# Reading an antibody interface on FliW

The surface this antibody Fv covers on FliW, a flagellar assembly factor from Microbacteriaceae, combines hydrophobic strand residues, an acidic loop, a second loop of mixed character and a helical stretch near the C-terminus.

Target sequence: MTTTVEFLAAPVGLEPLRDFQLSPVDGADHLYALRSLADPDVRLYLLDGMLFPSYAPELTDEQAAELALRSSDDAALYLVVNPSTAQMTVNLLAPIVVNARSGRAAQVILEDKTWSIAAPLSGLI

Starting antibody: VH: QVQLVQSGAEVKKPGASVKVSCKAFGYTRSLDSIHWVRQAPGQGLEWVGWIIPPVGDTNYAQKFQGRVTMTRDTSISTAYMELSRLRSDDTAVYYCARNDVRINAFDIWGQGTMVTVSS VL: DIQMTQSPSSVSASVGDRVTIACRASESVNNFLNWYQQRPGKAPQLLIYAASNLHSGVPSRFSGSGSGTDFTLTINSLQPEDFATYYCQQLNSSPLTFGGGTKLEIK

Predicted complex (target, then binder):
Amino acid sequence: MTTTVEFLAAPVGLEPLRDFQLSPVDGADHLYALRSLADPDVRLYLLDGMLFPSYAPELTDEQAAELALRSSDDAALYLVVNPSTAQMTVNLLAPIVVNARSGRAAQVILEDKTWSIAAPLSGLI
Amino acid sequence: QVQLVQSGAEVKKPGASVKVSCKAFGYTRSLDSIHWVRQAPGQGLEWVGWIIPPVGDTNYAQKFQGRVTMTRDTSISTAYMELSRLRSDDTAVYYCARNDVRINAFDIWGQGTMVTVSS
Amino acid sequence: DIQMTQSPSSVSASVGDRVTIACRASESVNNFLNWYQQRPGKAPQLLIYAASNLHSGVPSRFSGSGSGTDFTLTINSLQPEDFATYYCQQLNSSPLTFGGGTKLEIK
Repeated sequence: MTTTVEFLAAPVGLEPLRDFQLSPVDGADHLYALRSLADPDVRLYLLDGMLFPSYAPELTDEQAAELALRSSDDAALYLVVNPSTAQMTVNLLAPIVVNARSGRAAQVILEDKTWSIAAPLSGLI
Repeated sequence: QVQLVQSGAEVKKPGASVKVSCKAFGYTRSLDSIHWVRQAPGQGLEWVGWIIPPVGDTNYAQKFQGRVTMTRDTSISTAYMELSRLRSDDTAVYYCARNDVRINAFDIWGQGTMVTVSS
Repeated sequence: DIQMTQSPSSVSASVGDRVTIACRASESVNNFLNWYQQRPGKAPQLLIYAASNLHSGVPSRFSGSGSGTDFTLTINSLQPEDFATYYCQQLNSSPLTFGGGTKLEIK
């Protein structure tokens, strides 16, 4: 299912792009493409955070408020995938958090700095 | 039940190109990559590169950059490796192999395709 | 590039023997190290992944150990079907690289 996602501030490195389309990738379960509406050549690949049951990051109250999250059930987590490494990795430190009711989103840098920015998928799934 | 079946042997002249196919049977929808590895007669294994078929992203060993192109046709579950400007030291068996992302290992290999480059 | 050095390049052994094959990486590959068996005229087959994990269907006489730069494949009580060439492979960094191989021959 394709969904419009509106970032509060551009994802890191993608300034000034804030309006994206999130759609499933045919041929790969749990994989999504996040494509800029303004610049169609700009895209990220995301894995659904539900694929990682032991990944339970905590947002600050301020982070949750900025996204208008009323409970943890409002939040959809996605992990940015880097497929160009020697093995596929995901960024656990800076998930993309989407308010599932509104499509409002942010790339959140977690306060717990022990999360890896390039965690190998083989260790997580 | 997953199998990789490669196209048949090729004989080419120097300067030509070759395109080897690798068709997946029993393949499930996944993030697994398809790798290409070659083995010259009597020699060891040499990694050429990979493709991630659902997204089409590729990564090539520097030695082959500019001469190799990896593509896929997801409608028939087939990956391709094309090697251009062939020379005699490209004579080898070319394998495709699946990297299972869960274990990070080449757990399924194609049968190999012999490419012979001779004048 | 990470260079993988296997030793010995060949070994002669008898059925029932214990054989140890070494693989050394030029820099740390953590545990991202696999072992493959290749019989003559056949594609390689996975034996060991992540340095020490036995792939499904591989006999328990095979074992792997090591981390970082130094790795070992051990075959306890060789069987006739074990006479083949063995390769290590690092998957820590691109380009992915293989050791030069160890040919195990019947004495």

All structures and outcomes here are computed, with no experiment behind them. Numbering runs sequentially along each chain and follows no antibody scheme. Each step makes one or more replacements in the reference, the best design so far, and is judged against it.

## Heavy-chain N104G

Problem: Would N104G be expected to loosen the antibody's grip?

Solution: Yes, the predicted grip loosens greatly. In CDR-H3, Asn104 lies against target Gln87 and hydrogen-bonds to it. With glycine, no reliable binding arrangement emerges. Removing the side chain may both empty that space and make the loop too flexible.

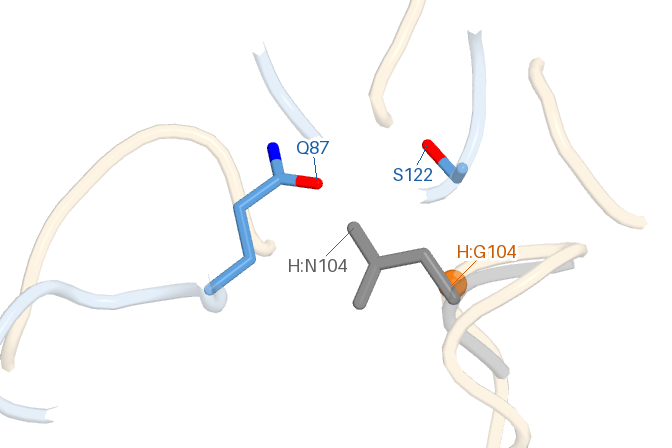
Heavy-chain N104G is overlaid on the reference pose near target Gln87 and Ser122, with the old side chain gray, the new residue orange and the target blue. Here and below, any dashes link polar atoms that lie close in one sampled model; some don't hold up in repeat predictions, and the text doesn't count them.

## Heavy-chain V101T

Problem: Is V101T harmful or helpful?

Solution: Very harmful, by prediction. Val101 in CDR-H3 rests against target Leu121, whereas the threonine variant cannot be placed with confidence. Threonine has nearly the same shape but swaps a methyl for a hydroxyl, which suggests that this spot needs a nonpolar group.

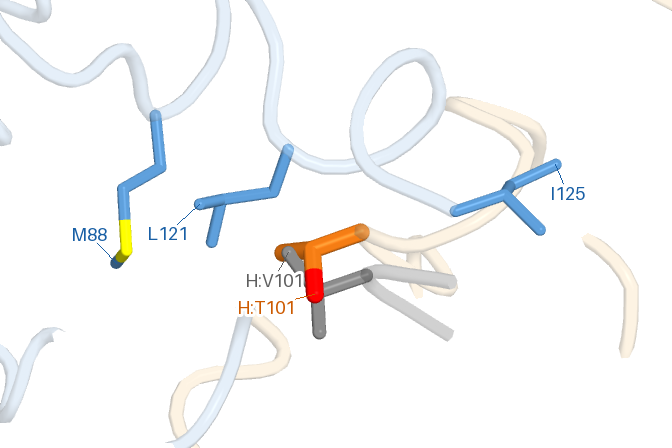
Heavy-chain V101T is shown with target Met88, Leu121 and Ile125.

## Heavy-chain N104G/light-chain L91G

Problem: Is this pair's effect on predicted affinity enhancing, neutral or detrimental?

Solution: Strongly detrimental. The pair removes the heavy-chain Asn104 side chain and that of light-chain Leu91, which grazes target Ala86 and Gln87 from CDR-L3. No dependable complex results. Since N104G is already damaging alone, the share of L91G is unknown.

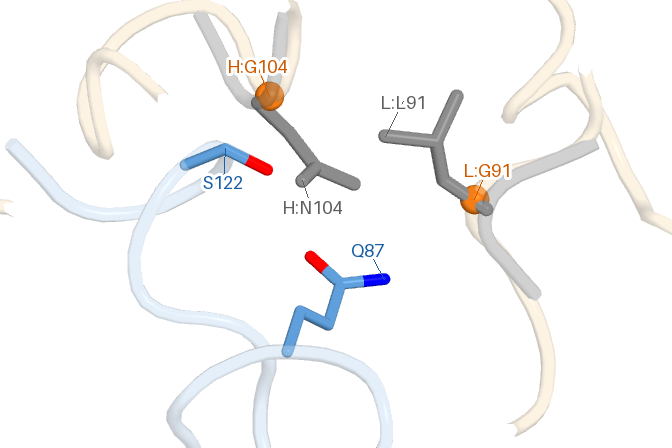
Heavy-chain N104G/light-chain L91G is overlaid on the reference pose beside target Gln87 and Ser122.

## Heavy-chain D57E

Problem: If the D57E variant were made, would it lose grip?

Solution: No, its grip is predicted to tighten, and it becomes the reference. Asp57 in CDR-H2 only brushes target Tyr45 and Pro83, and the longer glutamate finds no steady partner. Heavy-chain Trp50 and Pro54 also lose touch with target Pro83 and Gly27, respectively. These contacts do not explain the gain.

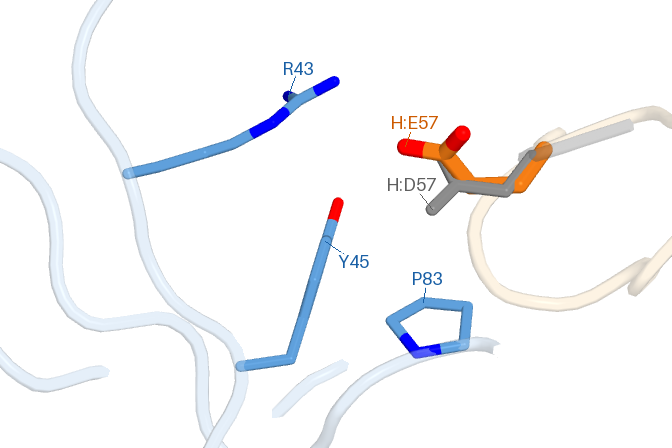
Heavy-chain D57E is shown with target Arg43, Tyr45 and Pro83.

## Heavy-chain R29I/R102Y

Problem: Does R29I/R102Y harm or help?

Solution: It harms predicted binding severely. Arg29 in CDR-H1 forms salt bridges with target Asp26 and Asp29, while Arg102 in CDR-H3 leans on target Ile125. With both replaced, the antibody's placement is uncertain. Losing positive charge beside the acidic loop is a plausible cause, but neither replacement is tested alone.

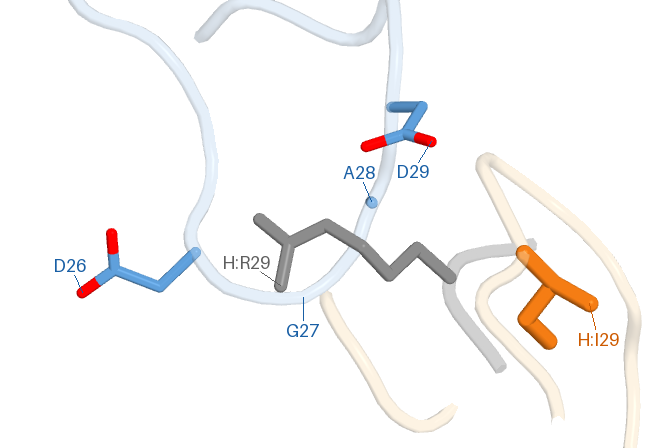
Heavy-chain R29I is shown with target Asp26, Gly27, Ala28 and Asp29.

## Heavy-chain N104G, with Glu57 present

Problem: How would you classify N104G in this reference: enhancing, neutral or detrimental?

Solution: Again strongly detrimental to modelled affinity. Here heavy-chain Asn104 touches target Gln87 without a hydrogen bond, yet glycine still leaves no trustworthy pose. Loss of that bond is therefore unlikely to be the whole explanation.

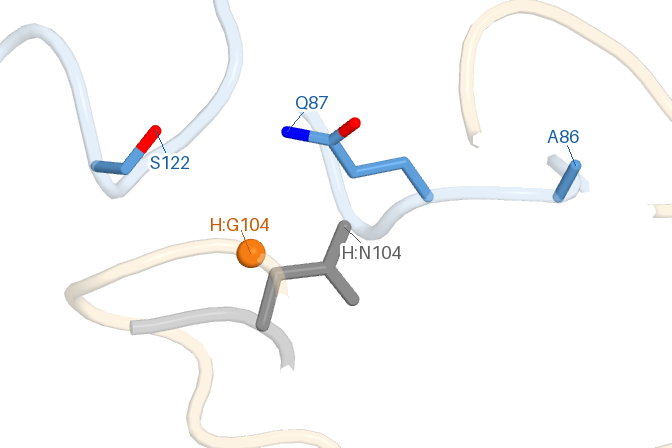
Heavy-chain N104G is shown with target Ala86, Gln87 and Ser122.

## Heavy-chain L31D

Problem: Would an L31D variant lose its hold on the target?

Solution: Yes, its computed hold is far weaker. Leu31 in CDR-H1 nestles among the target's Leu31, Leu47 and Met88, and the aspartate variant has no convincing fit. Burying a carboxylate in this oily patch probably costs it water without supplying a polar partner.

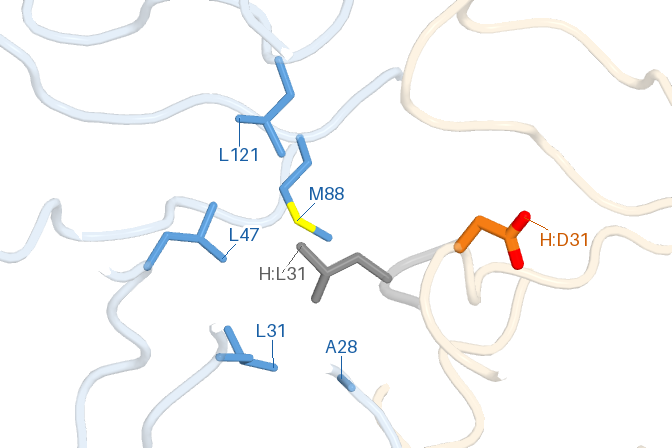
Heavy-chain L31D is overlaid on the reference pose among target Ala28, Leu31, Leu47, Met88 and Leu121.

## Heavy-chain R29H

Problem: Is R29H harmful or helpful?

Solution: Harmful, the prediction says. Heavy-chain Arg29 lies along target Gly27 to Asp29 and pairs with both loop aspartates. Histidine gives up those contacts and merely skims target Ile125. Being shorter and mostly uncharged, it probably suits the acidic loop less well.

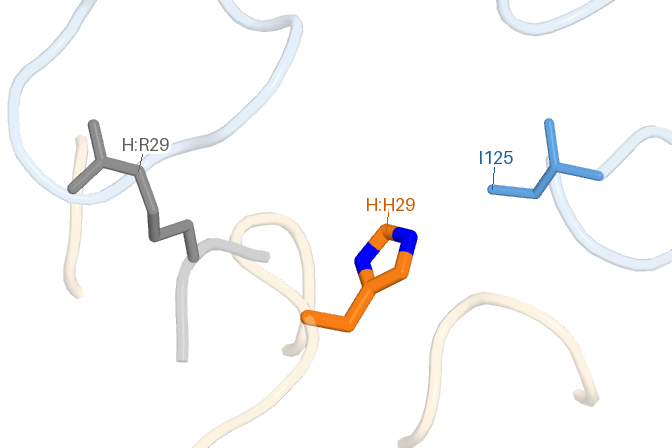
Heavy-chain R29H is shown near target Ile125, with the old binder overlaid on the new pose.

## Heavy-chain N104R

Problem: Is N104R enhancing, neutral or detrimental?

Solution: Strongly detrimental to expected affinity. Heavy-chain Asn104 fits against target Gln87, but arginine leaves the complex poorly defined. Its length, its positive charge or both may be unwelcome here.

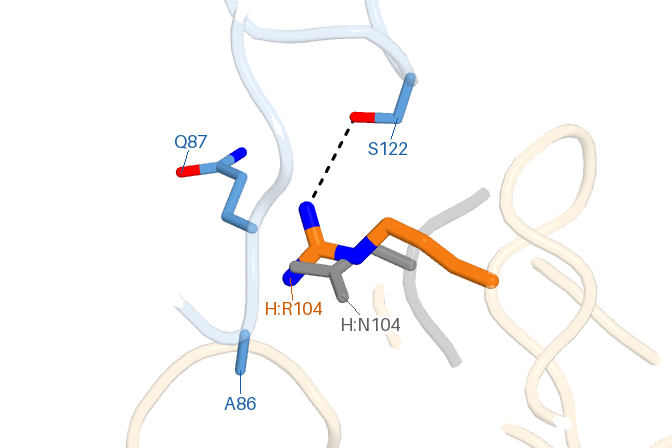
Heavy-chain N104R is shown with target Ala86, Gln87 and Ser122.

## Heavy-chain V55I

Problem: If V55I were made, would the grip loosen?

Solution: No, the modelled grip tightens, and V55I joins D57E in the reference. Val55 in CDR-H2 meets target Tyr45. Isoleucine keeps that contact and also reaches target Pro83, so its extra carbon seems to fill spare hydrophobic space.

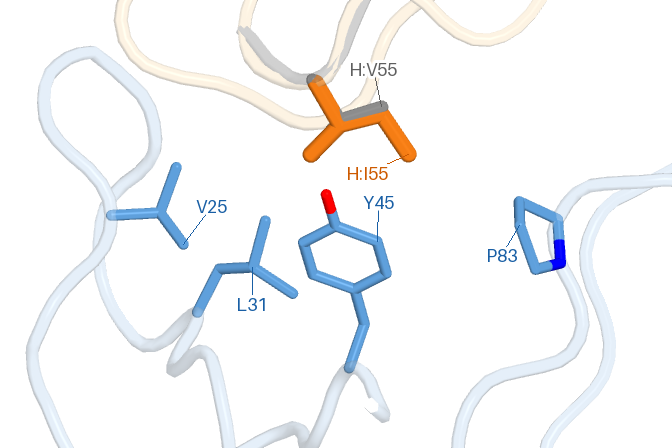
Heavy-chain V55I is shown with target Val25, Leu31, Tyr45 and Pro83.

## Heavy-chain R29K

Problem: Does R29K harm or help?

Solution: Neither, apparently: predicted binding is about the same, so arginine stays. Lysine still lies against target Gly27 and Asp29 but lacks the salt bridges, while heavy-chain Pro54 regains target Gly27. A long, positive side chain near this loop may matter more than exact pairing.

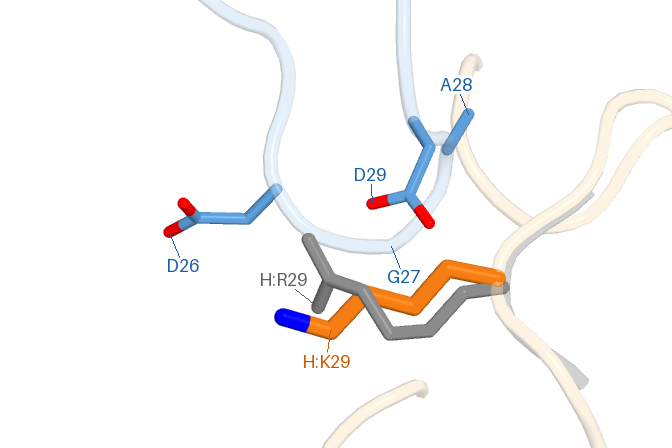
Heavy-chain R29K is shown with target Asp26, Gly27, Ala28 and Asp29.

## Light-chain N92Y

Problem: Would you class N92Y as enhancing, neutral or detrimental?

Solution: Roughly neutral for computed affinity, so the reference stands. Asn92 in CDR-L3 grazes target Ala86, and tyrosine only brushes Ala86 and Gln87. Heavy-chain Arg29 gains a backbone hydrogen bond with target Asp29, and heavy-chain Val101 reaches target Met88. Meanwhile heavy-chain Asn104 loses its packing and hydrogen bond with target Gln87, so the changes may cancel.

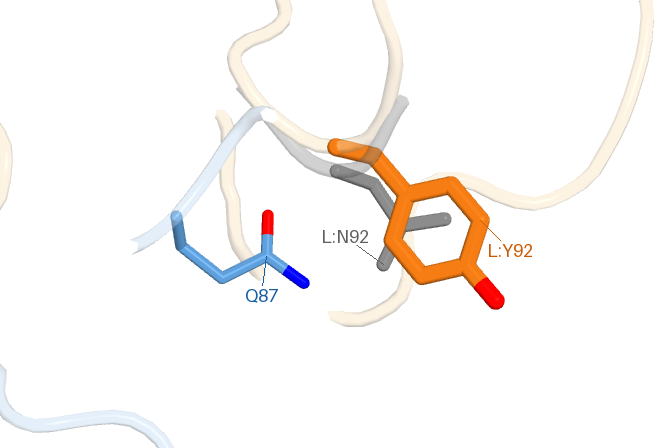
Light-chain N92Y is shown with target Gln87.

## Light-chain S94I

Problem: Would the S94I variant lose grip?

Solution: No, a tighter grip is predicted, and S94I is carried forward. Ser94 in CDR-L3 scarcely reaches target Ala86, whereas isoleucine settles against Thr85 and Ala86. Heavy-chain Trp50 gains the same partners, and heavy-chain Val101 adds target Met88. The larger nonpolar side chain probably helps enclose this target loop.

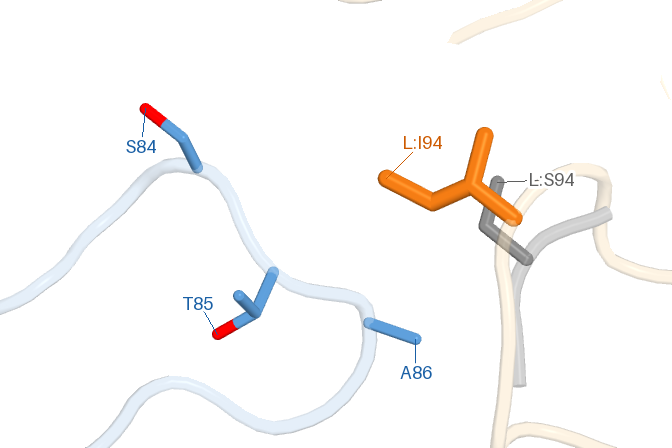
Light-chain S94I is shown with target Ser84, Thr85 and Ala86.

## Heavy-chain I55Y

Problem: Is I55Y harmful or helpful?

Solution: Very harmful to predicted binding. Tyrosine keeps isoleucine's contacts with target Tyr45 and Pro83 and adds Leu31, Val81 and Met88. However, heavy-chain Trp50 and Val101 lose the contacts they have just gained. The rigid ring may shift the antibody, so that richer local packing comes at the expense of the wider fit.

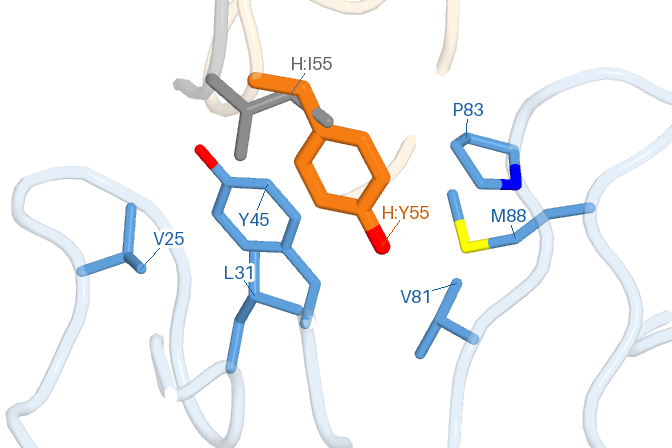
Heavy-chain I55Y is shown with target Val25, Leu31, Tyr45, Val81, Pro83 and Met88.

## Heavy-chain I55M/N104D

Problem: Is I55M/N104D enhancing, neutral or detrimental?

Solution: Enhancing for predicted affinity, and both replacements are kept. Heavy-chain Met55 retains target Tyr45 and Pro83, adds Leu31 and Met88, and makes a backbone hydrogen bond to Tyr45. Its flexibility may let it fit where a ring fits poorly.

Heavy-chain Asn104 only skims target Ala86, Gln87 and Ser122, while aspartate sits against the latter two and hydrogen-bonds to Ser122. Elsewhere, heavy-chain Glu57 meets target Pro83, and light-chain Leu91 gains contact with target Ala86 and a backbone hydrogen bond to Gln87. Because the replacements arrive together, neither can take the credit alone.

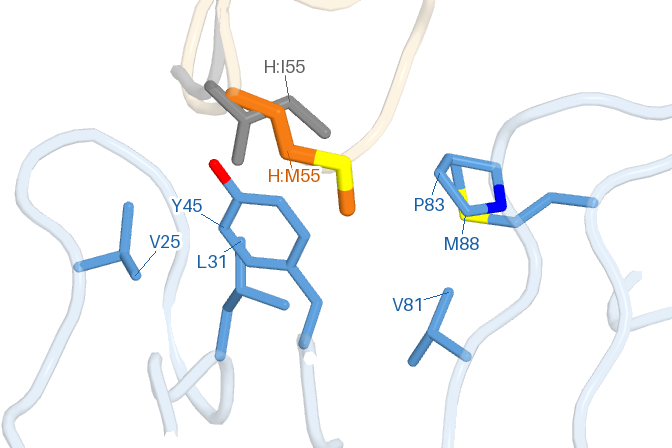
Heavy-chain I55M is shown with target Val25, Leu31, Tyr45, Val81, Pro83 and Met88.

## What FliW wants from a binder

The best design in the series carries heavy-chain V55M/D57E/N104D and light-chain S94I relative to the start. Its predicted binding is far better, and its interface is confidently modelled.

Final antibody: VH: QVQLVQSGAEVKKPGASVKVSCKAFGYTRSLDSIHWVRQAPGQGLEWVGWIIPPMGETNYAQKFQGRVTMTRDTSISTAYMELSRLRSDDTAVYYCARNDVRIDAFDIWGQGTMVTVSS VL: DIQMTQSPSSVSASVGDRVTIACRASESVNNFLNWYQQRPGKAPQLLIYAASNLHSGVPSRFSGSGSGTDFTLTINSLQPEDFATYYCQQLNSIPLTFGGGTKLEIK

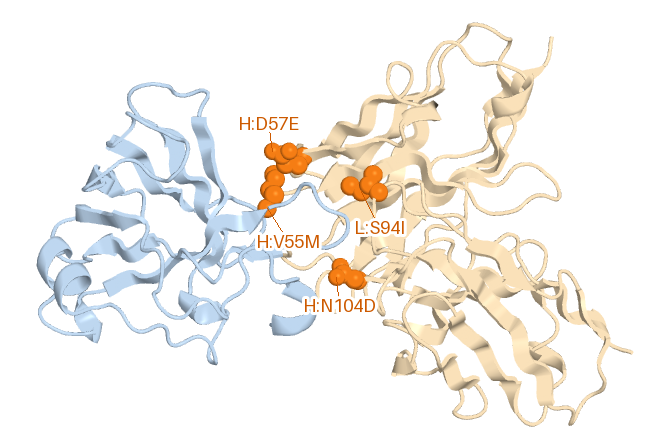
The whole final complex shows the target in pale blue and the antibody in pale orange, with side chains that differ from the start as orange spheres.

The predictions favor nonpolar side chains over the target's hydrophobic surface. These are heavy-chain Leu31 against target Leu31, Leu47 and Met88, heavy-chain Val101 against target Leu121, and isoleucine or methionine at heavy-chain 55 beside target Tyr45 and Pro83. Light-chain Ile94 and heavy-chain Trp50 extend this cover over target Thr85 and Ala86.

At the polar sites, they favor arginine or lysine at heavy-chain 29, facing the acidic loop, and a compact polar residue at heavy-chain 104, near target Gln87 and Ser122. Aspartate there is supported only together with heavy-chain Met55. Glutamate is preferred to aspartate at heavy-chain 57, and in the final model it forms a salt bridge with target Arg43.

On the heavy chain, the predictions disfavor aspartate at 31, threonine at 101, histidine at 29, tyrosine at 55, and glycine or arginine at 104. Added bulk appears useful only when the rest of the interface can keep its fit.